# Ranking substitutions in a nanobody against ribosomal protein bS20

The target is small ribosomal subunit protein bS20.

Target sequence: MANSASSRKRARQAVKRNKHNSQIRAKVRTFIKKVTYALEAGNKEQAQNCFTIMQKMLDQAVNKGLIHKNQAARKKSRLNSQIKAL

Starting nanobody, numbered sequentially along the chain: EVQLVESGGGLVKPGGSLRLSCAASGFTFSDYVMAWFRQAPGKEREFVSAIDWDSTTYYARSVKGRFTISRDNAKNSLYLQMNSLRAEDTAVYYCAAADKDVDRITERAMDYWGQGTLVTVSS

Predicted starting complex, target first:
């Protein structure tokens, strides 16, 4: 329980950091969805454009330790293969 | 009760234009991916266009550059402006909706469907 001013400040900062990290993860999921939506539409160019944005966001999340690099690599590889097959 | 009601279909000559509308009710419209599908006689229903909650648009290759999808969240309405119509665009056009948590914009992933509006492109 946060009973001191210093403990209450640390609790508030932890909440802010958790919200920021959740927003980063949600943004990554959003751009993964946009790549998938472009793939289902059959639009290779759109899928490539969305993939470029997704890749930047995924790499940023890895650099911040929010996503493991091996998970990110697998996701990029899988989606890139699907784009090439269009 | 969820309802999607399409309107604006009709007969039009090749090269002409139509504007389809879909009035939605019974769900939080702004949280949904909205889509148009179409089904020509004797064919499977196929994807035409979608617009997500961020208003990012997606188009099948066969319609890109000719069709424009839009939404009005204040009116709970989805639109499809169809220009430069061709005979192969003849189909029943369906409004469809999927929750934003959907991973794919496929026929099977749609939660709700309208009854369809017929578009006939003929000389």
């Amino acid at each position: 329980m946060a009973n001191s001013a210093s403990s209450r400040k640390r609790a508030r900062q932890a909440v802010k950091r958790n919200k920021h990290n959740s927003q980063i993860r949600a943004k990554v999921r959003t751009f993964i969805k946009k790549v998938t939506y472009a793939l289902e539409a059959g639009n290779k160019e759109q899928a490539q454009n969305c993939f470029t944005i997704m890749q930047k966001m995924l790499d940023q999340a890895v650099n911040k330790g929010l996503i493991h690099k091996n998970q990110a690599a697998r996701k990029k590889s899988r989606l890139n293969s699907q784009i090439k097959a269009l | 009760e969820v309802q999607l009601v399409e309107s604006g279909g009709g007969l039009v000559k090749p090269g002409g234009s139509l504007r389809l509308s879909c009035a939605a009710s019974g769900f939080t419209f702004s949280d949904y991916v909205m889509a148009w599908f179409r089904q020509a006689p004797g064919k499977e229903r196929e994807f035409v266009s979608a617009i997500d909650w961020d208003s990012t648009t997606y188009y099948a290759r066969s319609v890109k550059g000719r069709f424009t999808i839009s939404r009005d969240n204040a009116k709970n309405s989805l639109y499809l402006q169809m220009n430069s119509l061709r005979a192969e665009d003849t189909a029943v056009y369906y409004c469809a909706a999927a929750d934003k948590d959907v991973d794919r914009i496929t026929e099977r992933a749609m939660d709700y469907w309208g009854q369809g509006t017929l578009v006939t492109v003929s000389s």

All structures and effects described here come from computational prediction rather than measurement, and real binding may differ.

## 1. D52W

In the starting design, the first incumbent, Asp52 of CDR2 forms a salt bridge with target Lys34. Replacing it with tryptophan is predicted to be strongly deleterious. The variant cannot be placed reliably on the target, so its contacts are unknown. Lost charge, added bulk or both could be responsible.

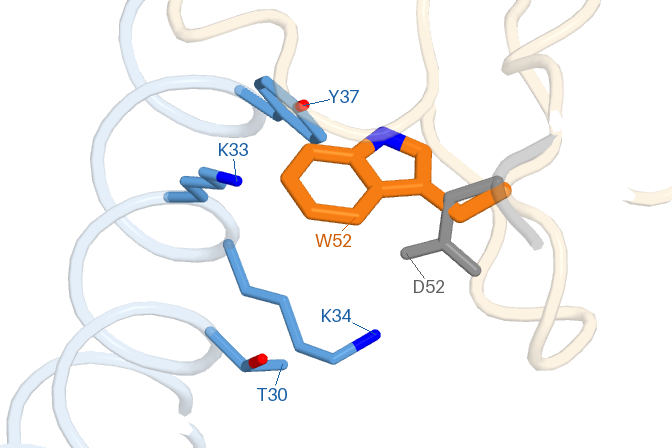
D52W laid onto the earlier design's pose, with the old side chain gray, the new one orange, and target Thr30, Lys33, Lys34 and Tyr37 blue. Dashes in these pictures mark polar contacts in a single prediction; a bond that most other predictions lack is treated as absent in the text.

## 2. D54E

Asp54, also in CDR2, pairs with the same target lysine, Lys34. With glutamate here, the variant is a better predicted binder and becomes the incumbent. The salt bridge persists, and the extra methylene may let the carboxylate meet the lysine with less strain.

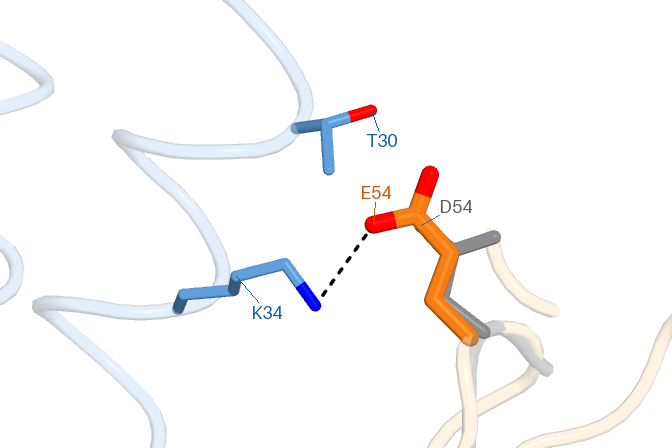
D54E beside target Thr30 and Lys34.

## 3. I105F

Phenylalanine replaces Ile105, a CDR3 residue that rests against target Tyr37. This variant scores below the incumbent. Its binding geometry is uncertain, but a rigid ring may fit poorly in the space that the branched isoleucine fills.

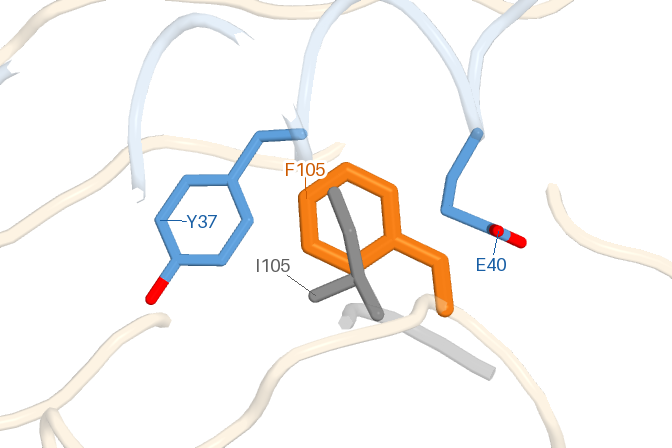
I105F with target Tyr37 and Glu40.

## 4. D52V

Valine takes the place of binder Asp52, a salt-bridge partner of target Lys34. The substitution is expected to reduce affinity sharply, and no dependable pose emerges. Valine is close to aspartate in size, which suggests that bulk alone does not explain the tryptophan result.

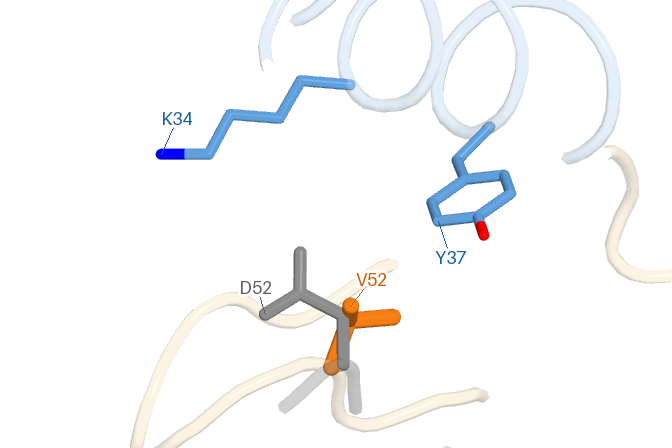
D52V near target Lys34 and Tyr37.

## 5. T57I

Thr57 in CDR2 shares a backbone hydrogen bond with target Gln46. Changing it to isoleucine gives a poorer predicted binder. The bond survives, as backbone interactions often do when a side chain changes, so the contacts do not explain the decline.

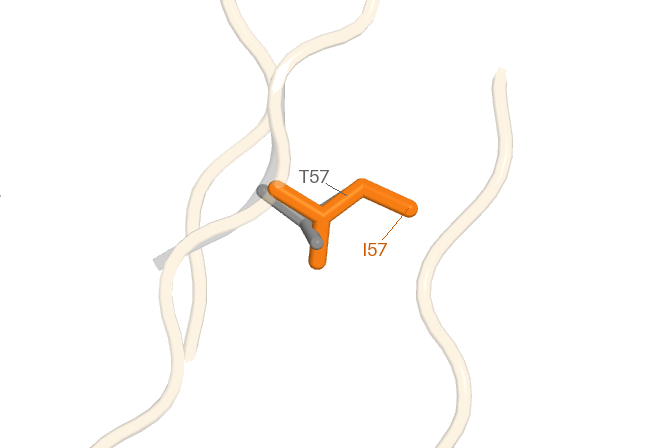
T57I, with no target residue close enough to be drawn.

## 6. T56I

Isoleucine replaces the neighbouring CDR2 residue Thr56, which hydrogen-bonds to target Lys34. The variant scores far below the incumbent and has no trustworthy placement. Isoleucine keeps threonine's branching but lacks its hydroxyl, so the lysine probably loses a polar partner.

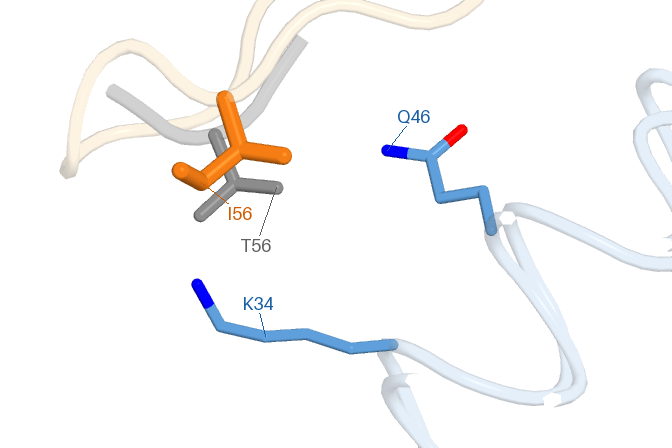
T56I alongside target Lys34 and Gln46.

## 7. I105Y

Binder Ile105, in contact with target Tyr37, becomes tyrosine. The predicted effect is strongly deleterious, and the bound arrangement is unresolved. Taken with I105F, this suggests that aromatic rings suit the position poorly and that adding a hydroxyl offers no remedy.

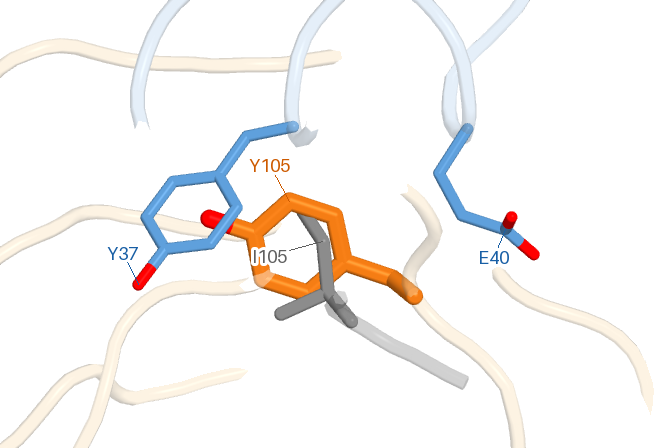
I105Y laid onto the earlier design's pose, with target Tyr37 and Glu40.

## 8. E54H

The incumbent's Glu54, salt-bridged to target Lys34, is exchanged for histidine. Affinity is expected to fall, and glutamate stays. His54 makes a hydrogen bond to the lysine, while binder Asp103 gains a backbone hydrogen bond to target Thr36. These apparently fail to make up for the lost charge pairing.

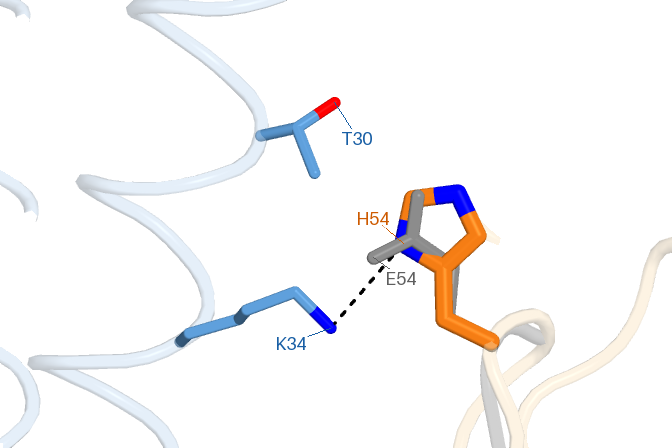
E54H beside target Thr30 and Lys34.

## 9. K100I

Lys100 in CDR3 is linked to target Lys33 by a backbone hydrogen bond. The isoleucine variant is a much poorer predicted binder, with no reliable pose to inspect. A backbone bond does not require lysine, so the cause is unclear. Branching close to the main chain, or the loss of charge, might alter the loop's shape.

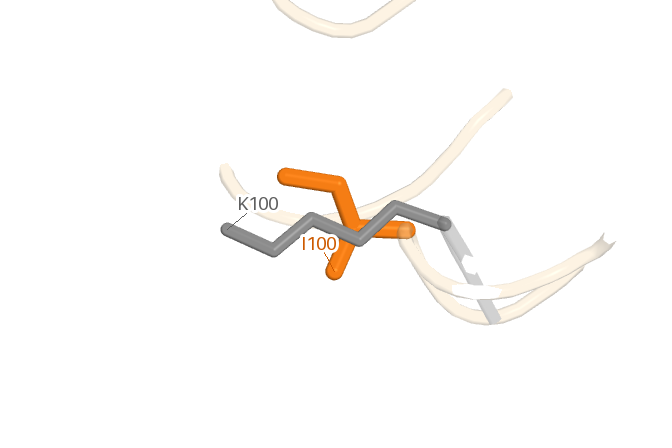
K100I, with no target residue near enough to show.

## 10. D52A

Alanine removes the carboxylate through which binder Asp52 pairs with target Lys34. This variant scores far below the incumbent, and its position on the target is uncertain. Large, medium and small nonpolar replacements all fare badly, pointing to the acidic group as the likely requirement.

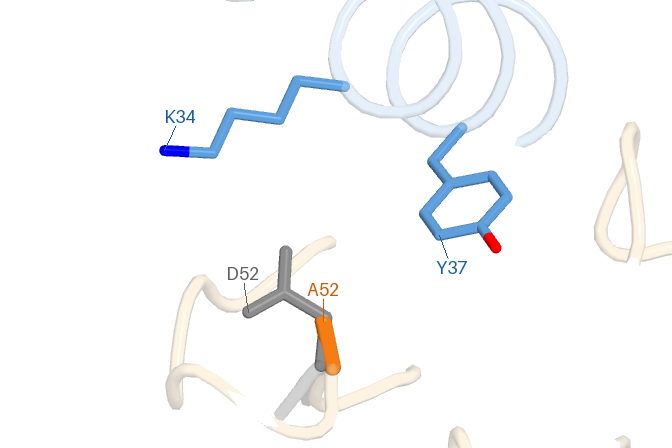
D52A near target Lys34 and Tyr37.

## 11. D103E

Asp103 in CDR3 only grazes target Thr36 and Tyr37. Lengthening it to glutamate is predicted to be beneficial, making D54E+D103E the incumbent. Glu103 has the same marginal contact with both residues, so its contacts leave the gain unexplained. An effect on loop conformation is one possibility.

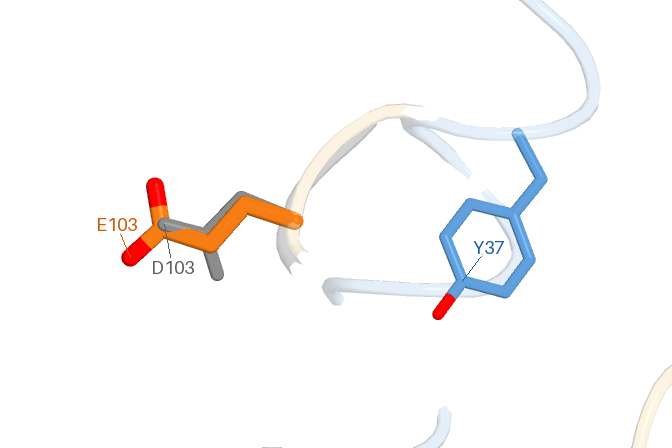
D103E next to target Tyr37.

## 12. Y58W

Tyr58 in CDR2 lies against target Tyr37, Ala38 and Gln46. Substituting tryptophan is expected to reduce affinity greatly. The complex is no longer modelled with confidence, perhaps because the larger indole cannot fit against this part of the helical surface.

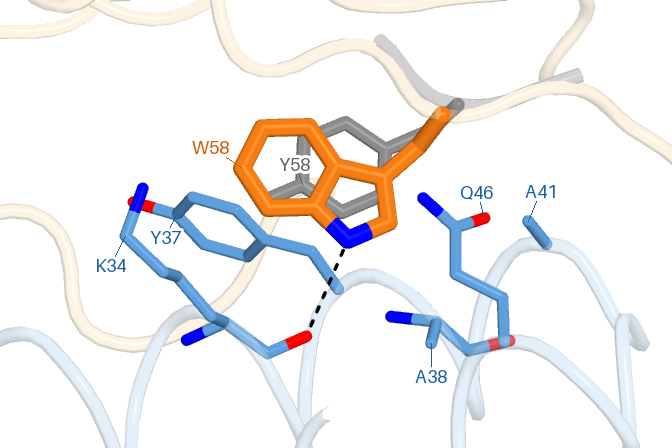
Y58W among target Lys34, Tyr37, Ala38, Ala41 and Gln46.

## 13. D101N

Asp101 in CDR3, which forms a salt bridge with target Lys33, becomes its uncharged counterpart, asparagine. The substitution is predicted to be neutral and is not carried forward. Asn101 barely reaches the lysine, suggesting that the bridge contributes little. Charge pairs often gain only about as much as they lose by shedding water.

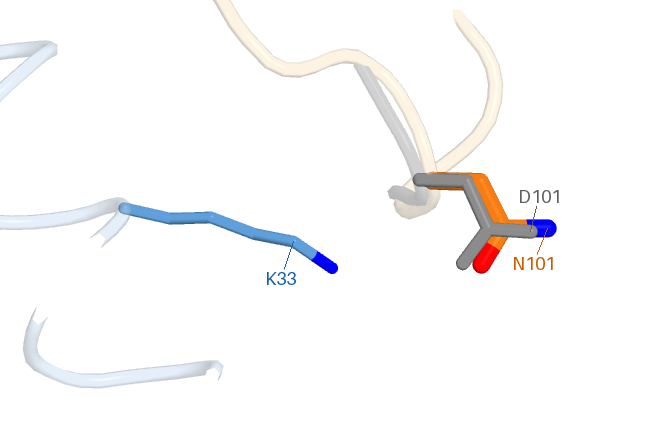
D101N with target Lys33.

## 14. Y58F

Phenylalanine removes the hydroxyl from binder Tyr58, which contacts target Tyr37, Ala38 and Gln46. The result is a poorer predicted binder. The ring keeps those neighbours, while binder Asp101 loses its salt bridge to target Lys33. Since D101N gives up that bridge without apparent cost, the missing hydroxyl is the likelier cause.

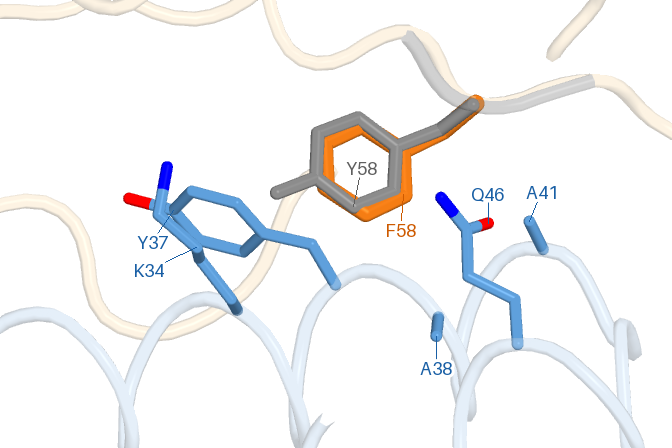
Y58F among target Lys34, Tyr37, Ala38, Ala41 and Gln46.

## 15. R104H

Arg104 in CDR3 leans against target Glu40 and forms a salt bridge with it. Histidine here is expected to enhance affinity, and D54E+D103E+R104H becomes the incumbent. His104 stays against Glu40 and hydrogen-bonds to it, while the bridge from binder Asp101 to target Lys33 disappears. A compact ring may be less costly to hold in place than a long, flexible arginine.

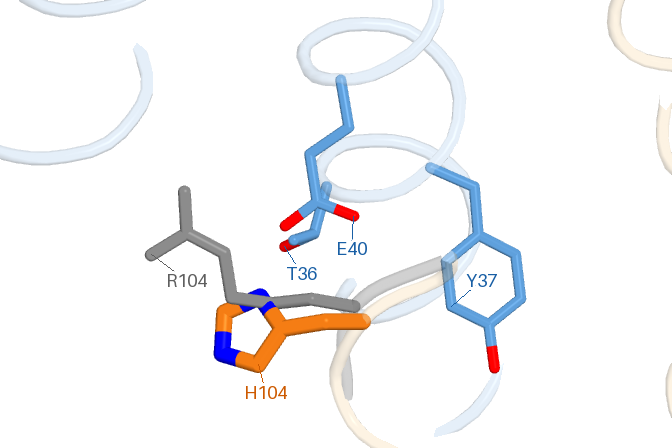
R104H with target Thr36, Tyr37 and Glu40.

## 16. D101E

Binder Asp101 now only brushes target Lys33. The glutamate variant scores about level with the incumbent, which is retained. The longer side chain restores the salt bridge, so neither removing nor rebuilding this pair seems to matter much.

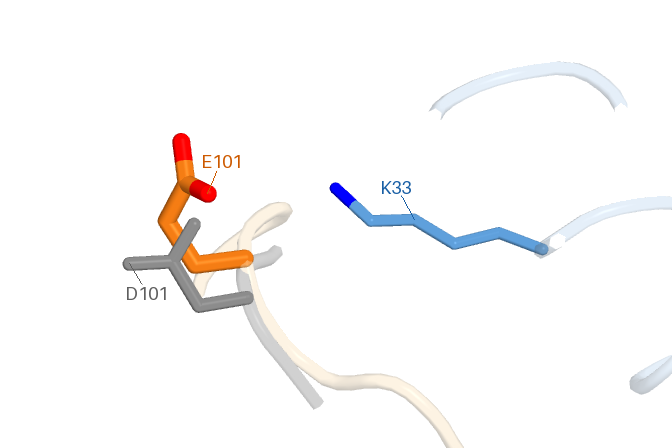
D101E with target Lys33.

## 17. Y58F

Phenylalanine again replaces binder Tyr58, which sits against target Tyr37, Ala38 and Gln46, this time with R104H present. The substitution is predicted to be deleterious. Phe58 keeps those contacts and also touches target Lys34, but framework Arg61 loses a hydrogen bond to the backbone of target Gly42. A decline in both backgrounds supports a role for the hydroxyl, although no direct partner for it is evident.

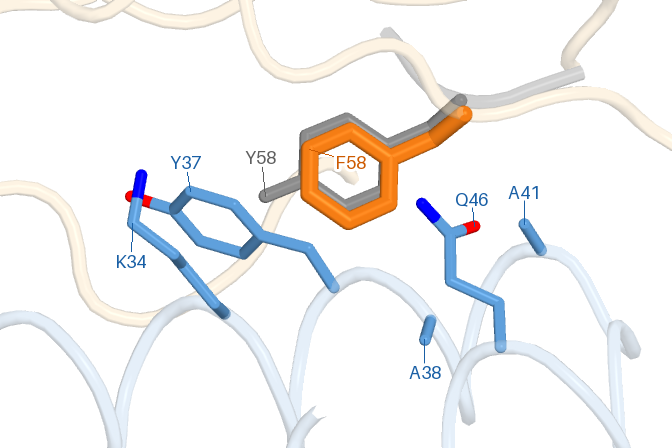
Y58F with target Lys34, Tyr37, Ala38, Ala41 and Gln46.

## 18. I105L

Binder Ile105 touches target Tyr37 and, in this incumbent, shares a backbone hydrogen bond with target Glu40. With its isomer leucine, the variant scores far below the incumbent. Both interactions remain. Elsewhere, binder Asp101 regains its bridge to target Lys33 and binder Val102 settles against Tyr37, while binder Trp53 loses contact with Lys33. These mixed changes do not readily explain so large a drop, but together with the aromatic variants the result suggests that isoleucine's exact shape matters.

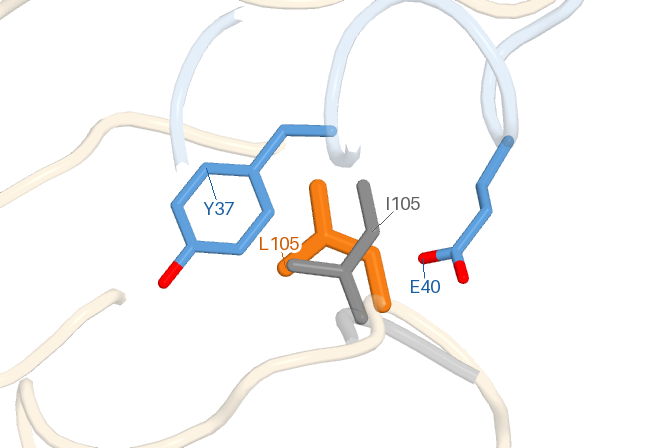
I105L beside target Tyr37 and Glu40.

## The best design

D54E+D103E+R104H is the best variant overall. It is a far better predicted binder than the starting nanobody, and its interface is modelled with confidence.

Final sequence: EVQLVESGGGLVKPGGSLRLSCAASGFTFSDYVMAWFRQAPGKEREFVSAIDWESTTYYARSVKGRFTISRDNAKNSLYLQMNSLRAEDTAVYYCAAADKDVEHITERAMDYWGQGTLVTVSS

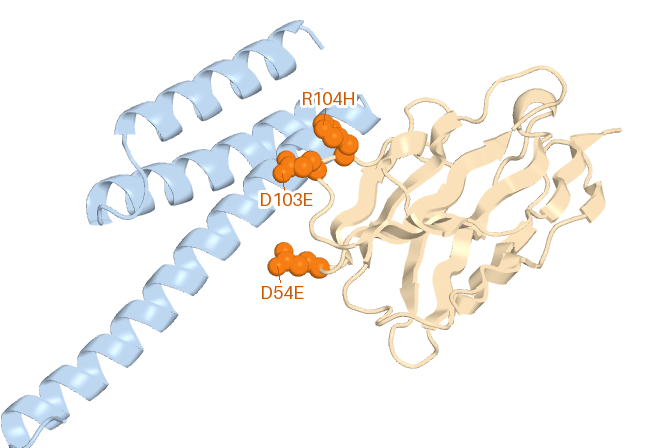
The final complex, with the target pale blue, the binder pale orange and the side chains changed by D54E+D103E+R104H as orange spheres.

## What bS20 wants from a binder

The predictions favor an acidic, polar cluster around target Lys34: aspartate at binder position 52, glutamate at 54 and threonine at 56. Nonpolar replacements at 52 or 56 carry large predicted penalties, and glutamate outranks both aspartate and histidine at 54.

Around target Tyr37, they favor closely fitted hydrophobic contact, supplied by binder Val33, Trp53, Tyr58 and Ile105, with framework Phe47 against target Ala41 nearby. Of these, only positions 58 and 105 are varied, and both are selective. Avoid phenylalanine or tryptophan at 58, and leucine, phenylalanine or tyrosine at 105. Isoleucine is also disfavored in place of binder Thr57 and especially Lys100, even though their hydrogen bonds involve the backbone.

In CDR3, the predictions prefer glutamate at 103 and a hydrogen-bonding histidine at 104, facing target Glu40. Position 101 accepts aspartate, asparagine or glutamate about equally. Salt bridges therefore need judging individually: those to target Lys33 and Glu40 appear dispensable or replaceable, while those to Lys34 are the ones to preserve.